Student: A tryptophan, the second of an adjacent pair, stands out at this site on a PRC-barrel domain-containing protein from Deinococcus. What does a nanobody need to fit around it?

The target sequence is: MQPEYLRATALRGLPVQQGNEQIGTLGGLVYDHAARRVRGFTVRSGERTLNVWWADVDGLTRQALQVRTGIPLSHLWHGLGSVARRPVDTLTVRLPDGGGTLFVLDAFLDPTTERIVAYEVGALPRAAAARRGLRIPAADLSWTGQEFRPLGAAIPCLKAVQATLDASVLLRAP

The starting nanobody is: QVQLVESGGGLVQAEGSLRLSCLVSGDYFSDAALGWYRQAPGKQREFVARISYDGTTYYADSVRGRFTISKDNSKKTLYLQMGSLQPEDTAVYYCRLGTLVTYWGQGTQVTVSS

A model of the two together, with the target as the first chain:
Amino acid sequence: MQPEYLRATALRGLPVQQGNEQIGTLGGLVYDHAARRVRGFTVRSGERTLNVWWADVDGLTRQALQVRTGIPLSHLWHGLGSVARRPVDTLTVRLPDGGGTLFVLDAFLDPTTERIVAYEVGALPRAAAARRGLRIPAADLSWTGQEFRPLGAAIPCLKAVQATLDASVLLRAP
Amino acid sequence: QVQLVESGGGLVQAEGSLRLSCLVSGDYFSDAALGWYRQAPGKQREFVARISYDGTTYYADSVRGRFTISKDNSKKTLYLQMGSLQPEDTAVYYCRLGTLVTYWGQGTQVTVSS
Repeated sequence: MQPEYLRATALRGLPVQQGNEQIGTLGGLVYDHAARRVRGFTVRSGERTLNVWWADVDGLTRQALQVRTGIPLSHLWHGLGSVARRPVDTLTVRLPDGGGTLFVLDAFLDPTTERIVAYEVGALPRAAAARRGLRIPAADLSWTGQEFRPLGAAIPCLKAVQATLDASVLLRAP
Repeated sequence: QVQLVESGGGLVQAEGSLRLSCLVSGDYFSDAALGWYRQAPGKQREFVARISYDGTTYYADSVRGRFTISKDNSKKTLYLQMGSLQPEDTAVYYCRLGTLVTYWGQGTQVTVSS
């Protein structure tokens, strides 16, 4: 039986609790794309944004994300510093040899581990996408520090994704 | 499927020591967070210790300095070395794998006599 992976964007807005107290809602995940891991998440708490390390997660219960008790809220505020918090669905994939840019629509998480197992990639950004993208194994994308580059078999797959875009929008050269 | 089997519990005198083991079957041992929880009669299950995939350890304040969590990736075994045991440490101890979705062992009884 294959475990069902979670879409990273589906976690947005999830209640976040510490013990029995709701401390806010999940704003987004904090990633280490080079290591293909989740490092933590942001919590919207009134007008503040708090940061929580993934190591301090105590499970998912009744559709709320649990943060373990015994950590001070001040730690939550400054714990991640300037760690990159770009939403996963604002990231891009750069095809080689001037082949253009594709867009990350989502990431798939192994709910048992801290791993990012795959990304969903499409020809249009999430706000404009009418269709699901293609699921690319995370190991087949290389993180440059700003965007992804495809590796190996992902290259022809993603070129095919771009080729299905409306011809009036994209160059189909060579 | 993932299975967790605890061992090493038993009866021990106050100030004594025990070492718990948790053998994990399955492929995700080195990639998942692992931890120990405990449940005393009439109480809720509580966090004891956790070790992340990269070896970083975390402890409940009540056990800090007395308990040590560790793991051996080659043996797929998680350990809890418990020292300076007190009657308040009496509980069923559970091994846990995972963060959002978790797997639990059946538990092992630790009883600390005064």

Tutor: Every structure and outcome here is computed, and none is measured. Numbering is sequential along each chain, with no antibody scheme. Your tryptophan is target Trp54, touched by the binder's CDR3 residues Thr99 and Leu100. In CDR1, binder Asp31 pairs with target Arg37.

Student: Is L100V expected to increase the binder's affinity?

Tutor: No; a large decrease is expected. Binder Leu100 rests against target Trp54, Leu60 and Pro111, making backbone hydrogen bonds to the latter two. With valine, no reliable complex emerges. The shorter side chain may anchor CDR3 less well in this particular background.

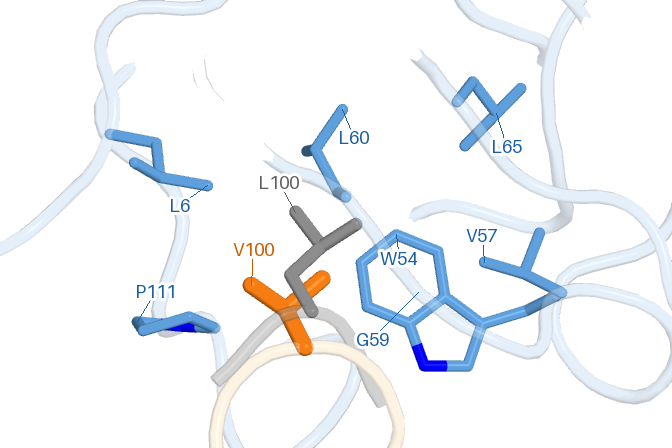
L100V near target Trp54, Leu60 and Pro111, with the old side chain gray, the new one orange and target residues blue. Only one of the repeated predictions is pictured each time, with dashes for its possible hydrogen bonds; the discussion ignores those that don't recur across predictions.

Student: Is the R50S/Y58R/L100M variant predicted to bind worse?

Tutor: No, better, so it becomes the best design so far. In CDR2, binder Ser50 gives up arginine's salt bridge to target Asp58 and hydrogen-bonds to target Asp56. Binder Arg58 bridges to that same aspartate and touches target Trp53, whereas tyrosine touched target Ala55. The flexible Met100 adds contacts with target Leu6, Val57 and Gly59. Any of the three could contribute.

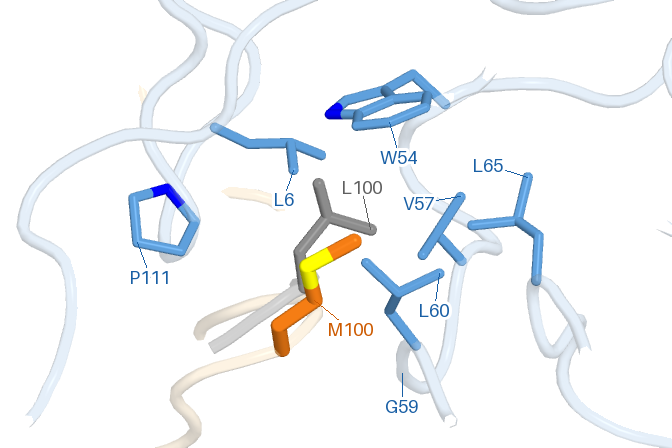
L100M among target Leu6, Trp54, Leu60 and Pro111.

Student: Is predicted binding diminished in D31F/Y53R/T56S/L97A?

Tutor: Yes, greatly, and no placement is trustworthy. Binder Asp31 bridges target Arg37 and Arg115, while binder Tyr53 lies against target Arg37 and Arg39. Removing an acid and adding a base among these arginines probably hurts, though the other substitutions cannot be cleared.

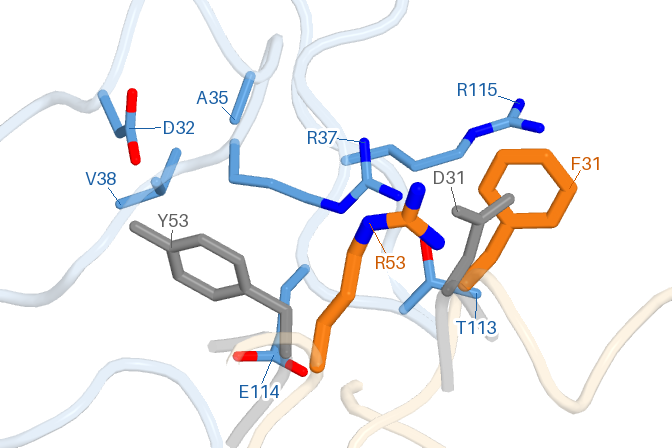
D31F and Y53R, laid onto the earlier pose, near target Arg37, Glu114 and Arg115.

Student: Classify D31I/S52R/L97I/Y103V as predicted to be affinity-enhancing, affinity-reducing or neutral.

Tutor: Strongly affinity-reducing, with no settled pose. Isoleucine cannot keep the salt bridges of binder Asp31. Binder Ser52, beside target Trp53, also becomes much bulkier, and binder Tyr103, against target Thr112, shrinks. The blame may be shared.

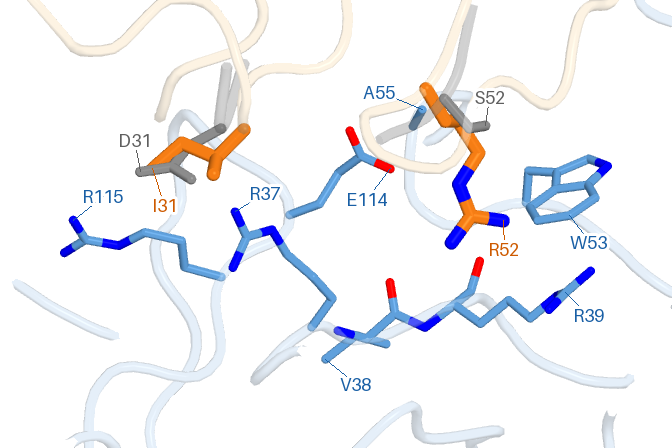
D31I and S52R, laid onto the earlier pose, near target Arg37, Trp53 and Arg115.

Student: Is S50R alone harmful or helpful to the modelled complex?

Tutor: Very harmful; the binder has no dependable position. Its Ser50 hydrogen-bonds to target Asp56, which binder Arg58 already engages. Since the starting design accommodates Arg50 beside Tyr58, the trouble may be two arginines crowding one acid.

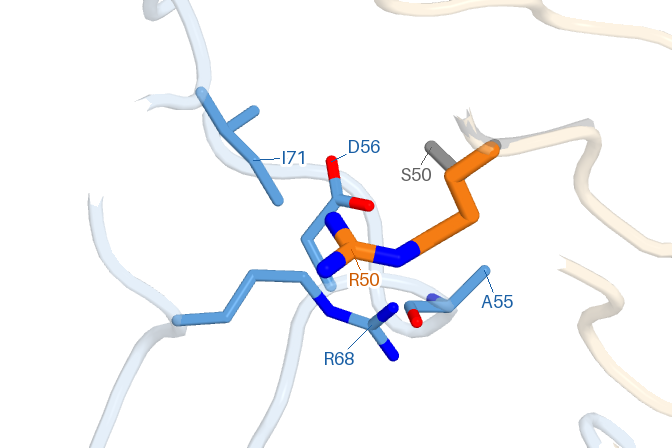
S50R, laid onto the earlier pose, near target Asp56 and Arg68.

Student: Quick sanity check on Y28F/D31T/S50N/Y59F: predicted gain, loss or wash?

Tutor: A large loss, without a credible complex. Neither binder tyrosine has a steady target contact in the best design so far. Suspicion therefore falls on removing the charge of binder Asp31 or disturbing binder Ser50's hydrogen bond.

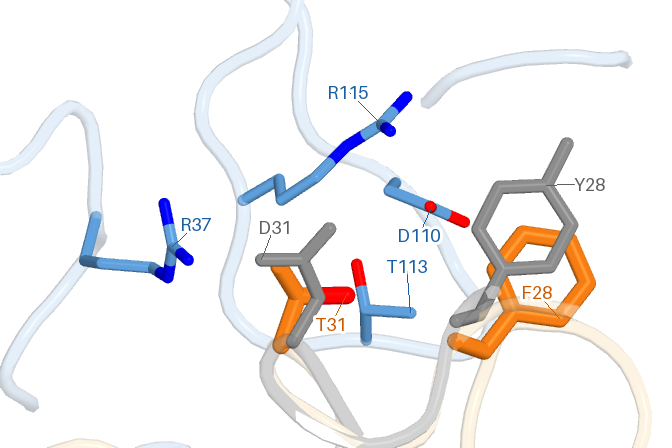
D31T and Y28F, laid onto the earlier pose, near target Arg37, Thr113 and Arg115.

Student: Is S52Y/R58K/G98I expected to increase affinity?

Tutor: No; a large decrease is expected, and the pose is unresolved. Lysine keeps the charge that binder Arg58 offers target Asp56, but two small binder residues grow considerably: Ser52 beside target Trp53, and Gly98, which grazes target Thr112. Crowding is plausible.

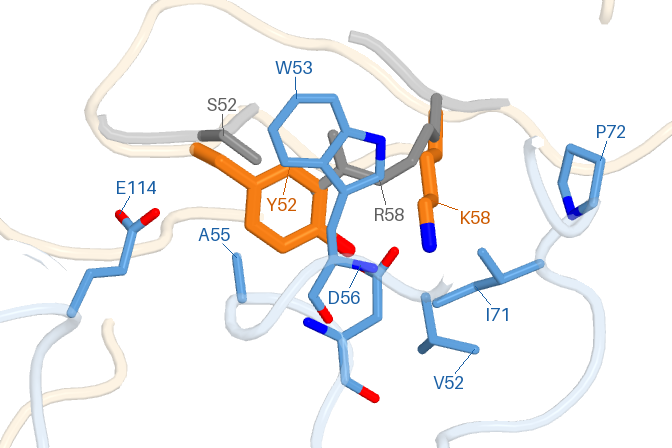
R58K and S52Y, laid onto the earlier pose, near target Trp53, Ala55 and Asp56.

Student: Is the D31E/Y53I/D54Y variant predicted to bind worse?

Tutor: Yes, worse. Binder Glu31 keeps both salt bridges but loses the backbone hydrogen bond to target Glu114. Binder Ile53 touches only target Arg37, where tyrosine also reached target Asp32, Arg39 and Glu114. Binder Tyr54 still meets target Arg39 but lacks aspartate's salt bridge. Together these losses probably loosen this side of the interface.

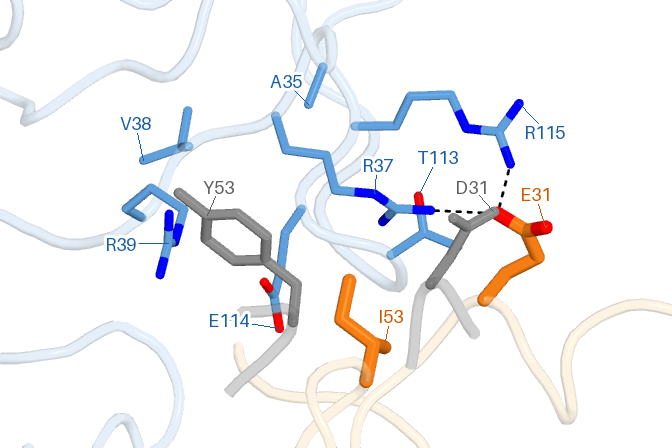
D31E and Y53I near target Arg37, Arg39, Glu114 and Arg115.

Student: Is predicted binding diminished in S50R/S52T/Y53W/R58L?

Tutor: No; it is greatly enhanced, and this becomes the best design so far. Binder Arg50 takes over the salt bridge to target Asp56, despite the nearby target Arg68, while binder Leu58 finds a hydrophobic partner in target Ile71. Binder Thr52 touches target Ala55, and binder Trp53 lies against target Ala35, Arg37 and Glu114. The contrast with S50R alone suggests that Arg50 works once Arg58 is gone, though no substitution can take sole credit.

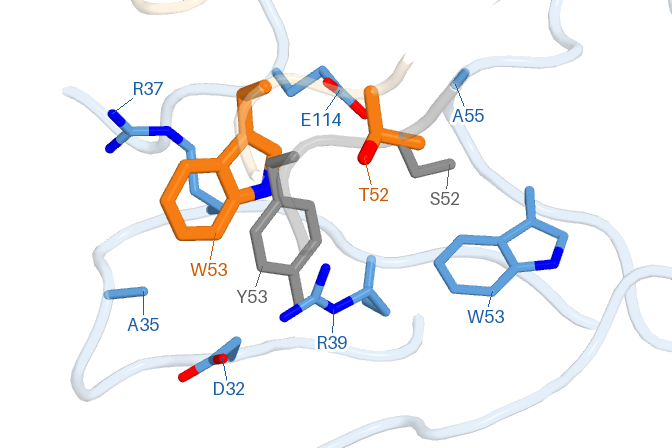
Y53W and S52T near target Ala35, Arg37, Ala55 and Glu114.

Student: Classify the predicted effect of D31E/L58Y/Y103D on affinity.

Tutor: Strongly affinity-reducing; no convincing arrangement appears. Binder Asp31 lengthens, Leu58 becomes bulkier beside target Ile71, and an acid replaces the ring touching target Thr112. Glu31 and Tyr58 each occur in earlier designs that dock, so the culprit is unclear.

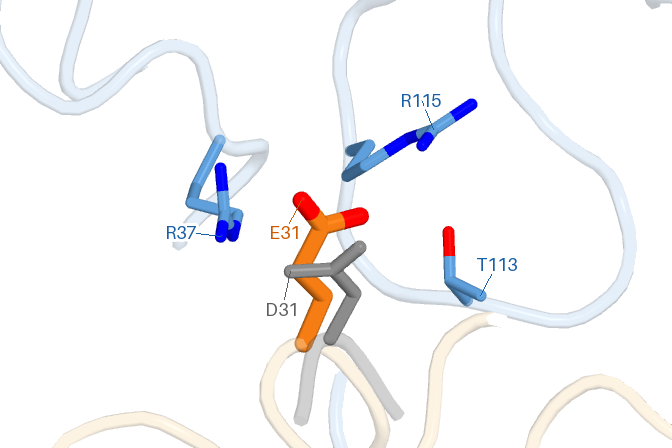
D31E, laid onto the earlier pose, near target Arg37, Thr113 and Arg115.

Student: Is Y28L/A32H/V101L predicted to be harmful or helpful?

Tutor: Very harmful, leaving the docking uncertain. All three binder positions line one target loop: Tyr28 against Thr112 and Thr113, Ala32 against Thr113, and Val101 against Pro111. Histidine may be too large for alanine's space, but it is not tested alone.

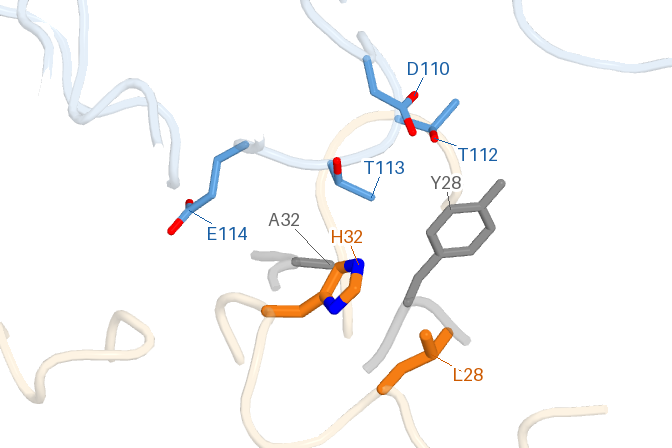
A32H and Y28L near target Asp110, Thr112 and Thr113.

Student: Quick check on G98S: predicted gain, loss or wash?

Tutor: A large loss, with no reliable pose. Binder Gly98 only brushes target Val57 and Thr112, so contacts explain little. CDR3 may need a backbone shape that glycine adopts easily, or lack room for a side chain.

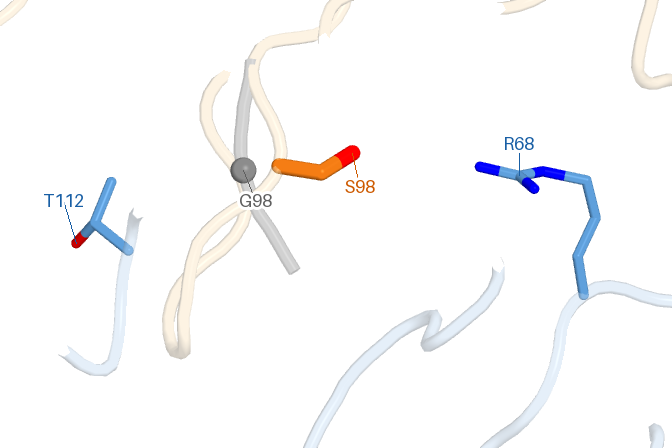
G98S, laid onto the earlier pose, near target Arg68 and Thr112.

Student: Is L58D/M100L/V101Y expected to increase affinity?

Tutor: No; a decrease is expected. Binder Asp58 gains a salt bridge to target Arg68, but loses leucine's contact with target Ile71 and sits near the like charge of target Asp56. Binder Leu100 trades target Leu6 for Leu65, and binder Tyr101 retains the contacts with target Pro111. The trade at position 58 seems the likeliest cost.

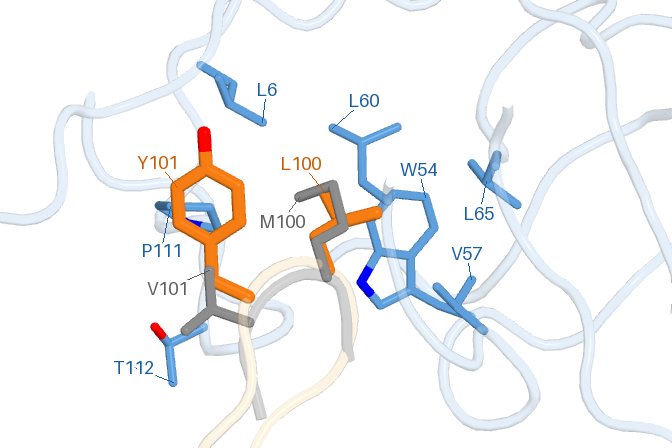
M100L and V101Y near target Trp54, Leu60, Leu65 and Pro111.

Student: Is the R50T/D54N/T99V variant predicted to bind worse?

Tutor: Yes, worse, and in a different pose. The binder loses its salt bridges from Arg50 to target Asp56 and from Asp54 to target Arg39. Valine also lacks the hydroxyl with which Thr99 can bond to target Pro111's backbone. The new residues lie by target Cys157, Thr164 and Arg135, suggesting that those polar links help orient the binder.

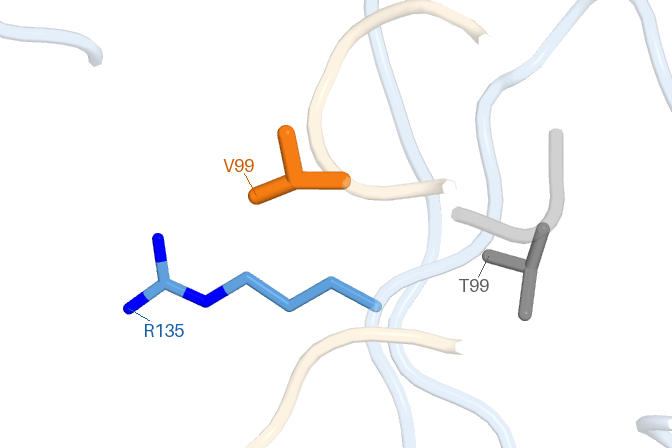
T99V near target Arg135, with the old binder laid onto the new pose.

Student: Is predicted binding diminished in M100V?

Tutor: No; it is enhanced, so M100V is kept. Binder Val100 retains target Leu6, Leu60 and Pro111 but no longer touches target Trp54, and binder Thr99 loses a backbone bond to target Thr112. These contacts do not explain the gain. Valine at this position is strongly disfavored in the starting design, so its effect apparently depends on the remodelled CDR2.

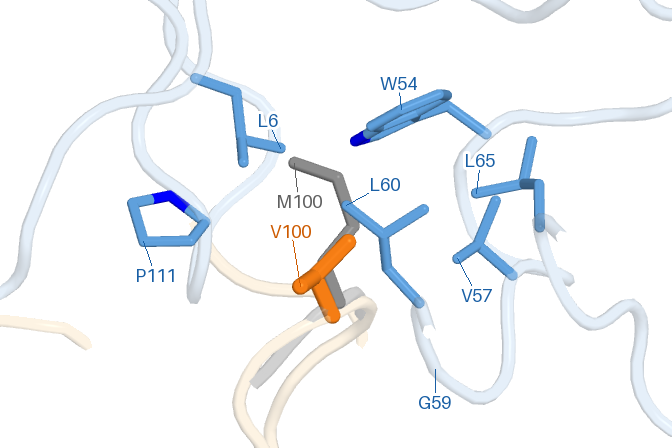
M100V among target Leu6, Trp54, Leu60 and Pro111.

Student: Classify the predicted effect of D31T/W53Y/V101W.

Tutor: Strongly affinity-reducing, with no dependable complex. Binder position 31 loses its charge, the ring at 53 shrinks, and a bulky tryptophan arrives beside target Pro111. Lost salt bridges are a plausible cause, though not an isolated one.

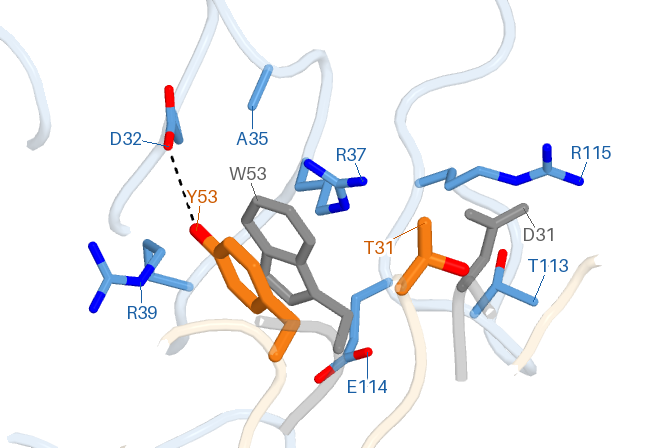
W53Y and D31T, laid onto the earlier pose, near target Arg37, Glu114 and Arg115.

Student: Which design is best overall?

Tutor: The M100V design, which carries S52T/Y53W/Y58L/L100V relative to the start. It has a confidently modelled interface and is predicted to bind far better than the starting nanobody.

Its sequence is: QVQLVESGGGLVQAEGSLRLSCLVSGDYFSDAALGWYRQAPGKQREFVARITWDGTTLYADSVRGRFTISKDNSKKTLYLQMGSLQPEDTAVYYCRLGTVVTYWGQGTQVTVSS

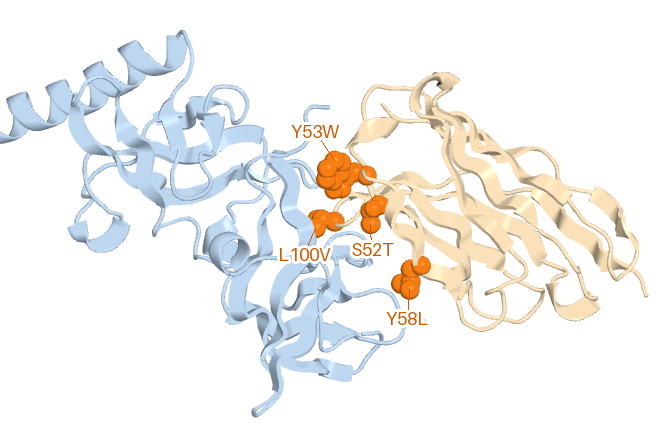
The whole final complex, with the target pale blue, the binder pale orange and side chains that differ from the start as orange spheres.

Student: So what does this target want from a binder?

Tutor: The predictions favor acids facing its arginines: binder Asp31 for target Arg37 and Arg115, and binder Asp54 for target Arg39, with an aromatic ring at binder position 53 alongside. They favor binder Arg50 and Arg96 for target Asp56 and Asp58, and a hydrophobic binder Leu58 against target Ile71.

In CDR3, they favor Gly98, then Thr99 against target Trp54, and backbone hydrogen bonds from positions 100 and 101 to target Pro111. Position 100 suits a hydrophobic side chain whose best size depends on the rest of the binder.

They disfavor even serine at 98, and arginines at both 50 and 58. Replacing Asp31 or putting bulky residues at 32 or 52 also looks unfavorable, although those substitutions only ever appear alongside others.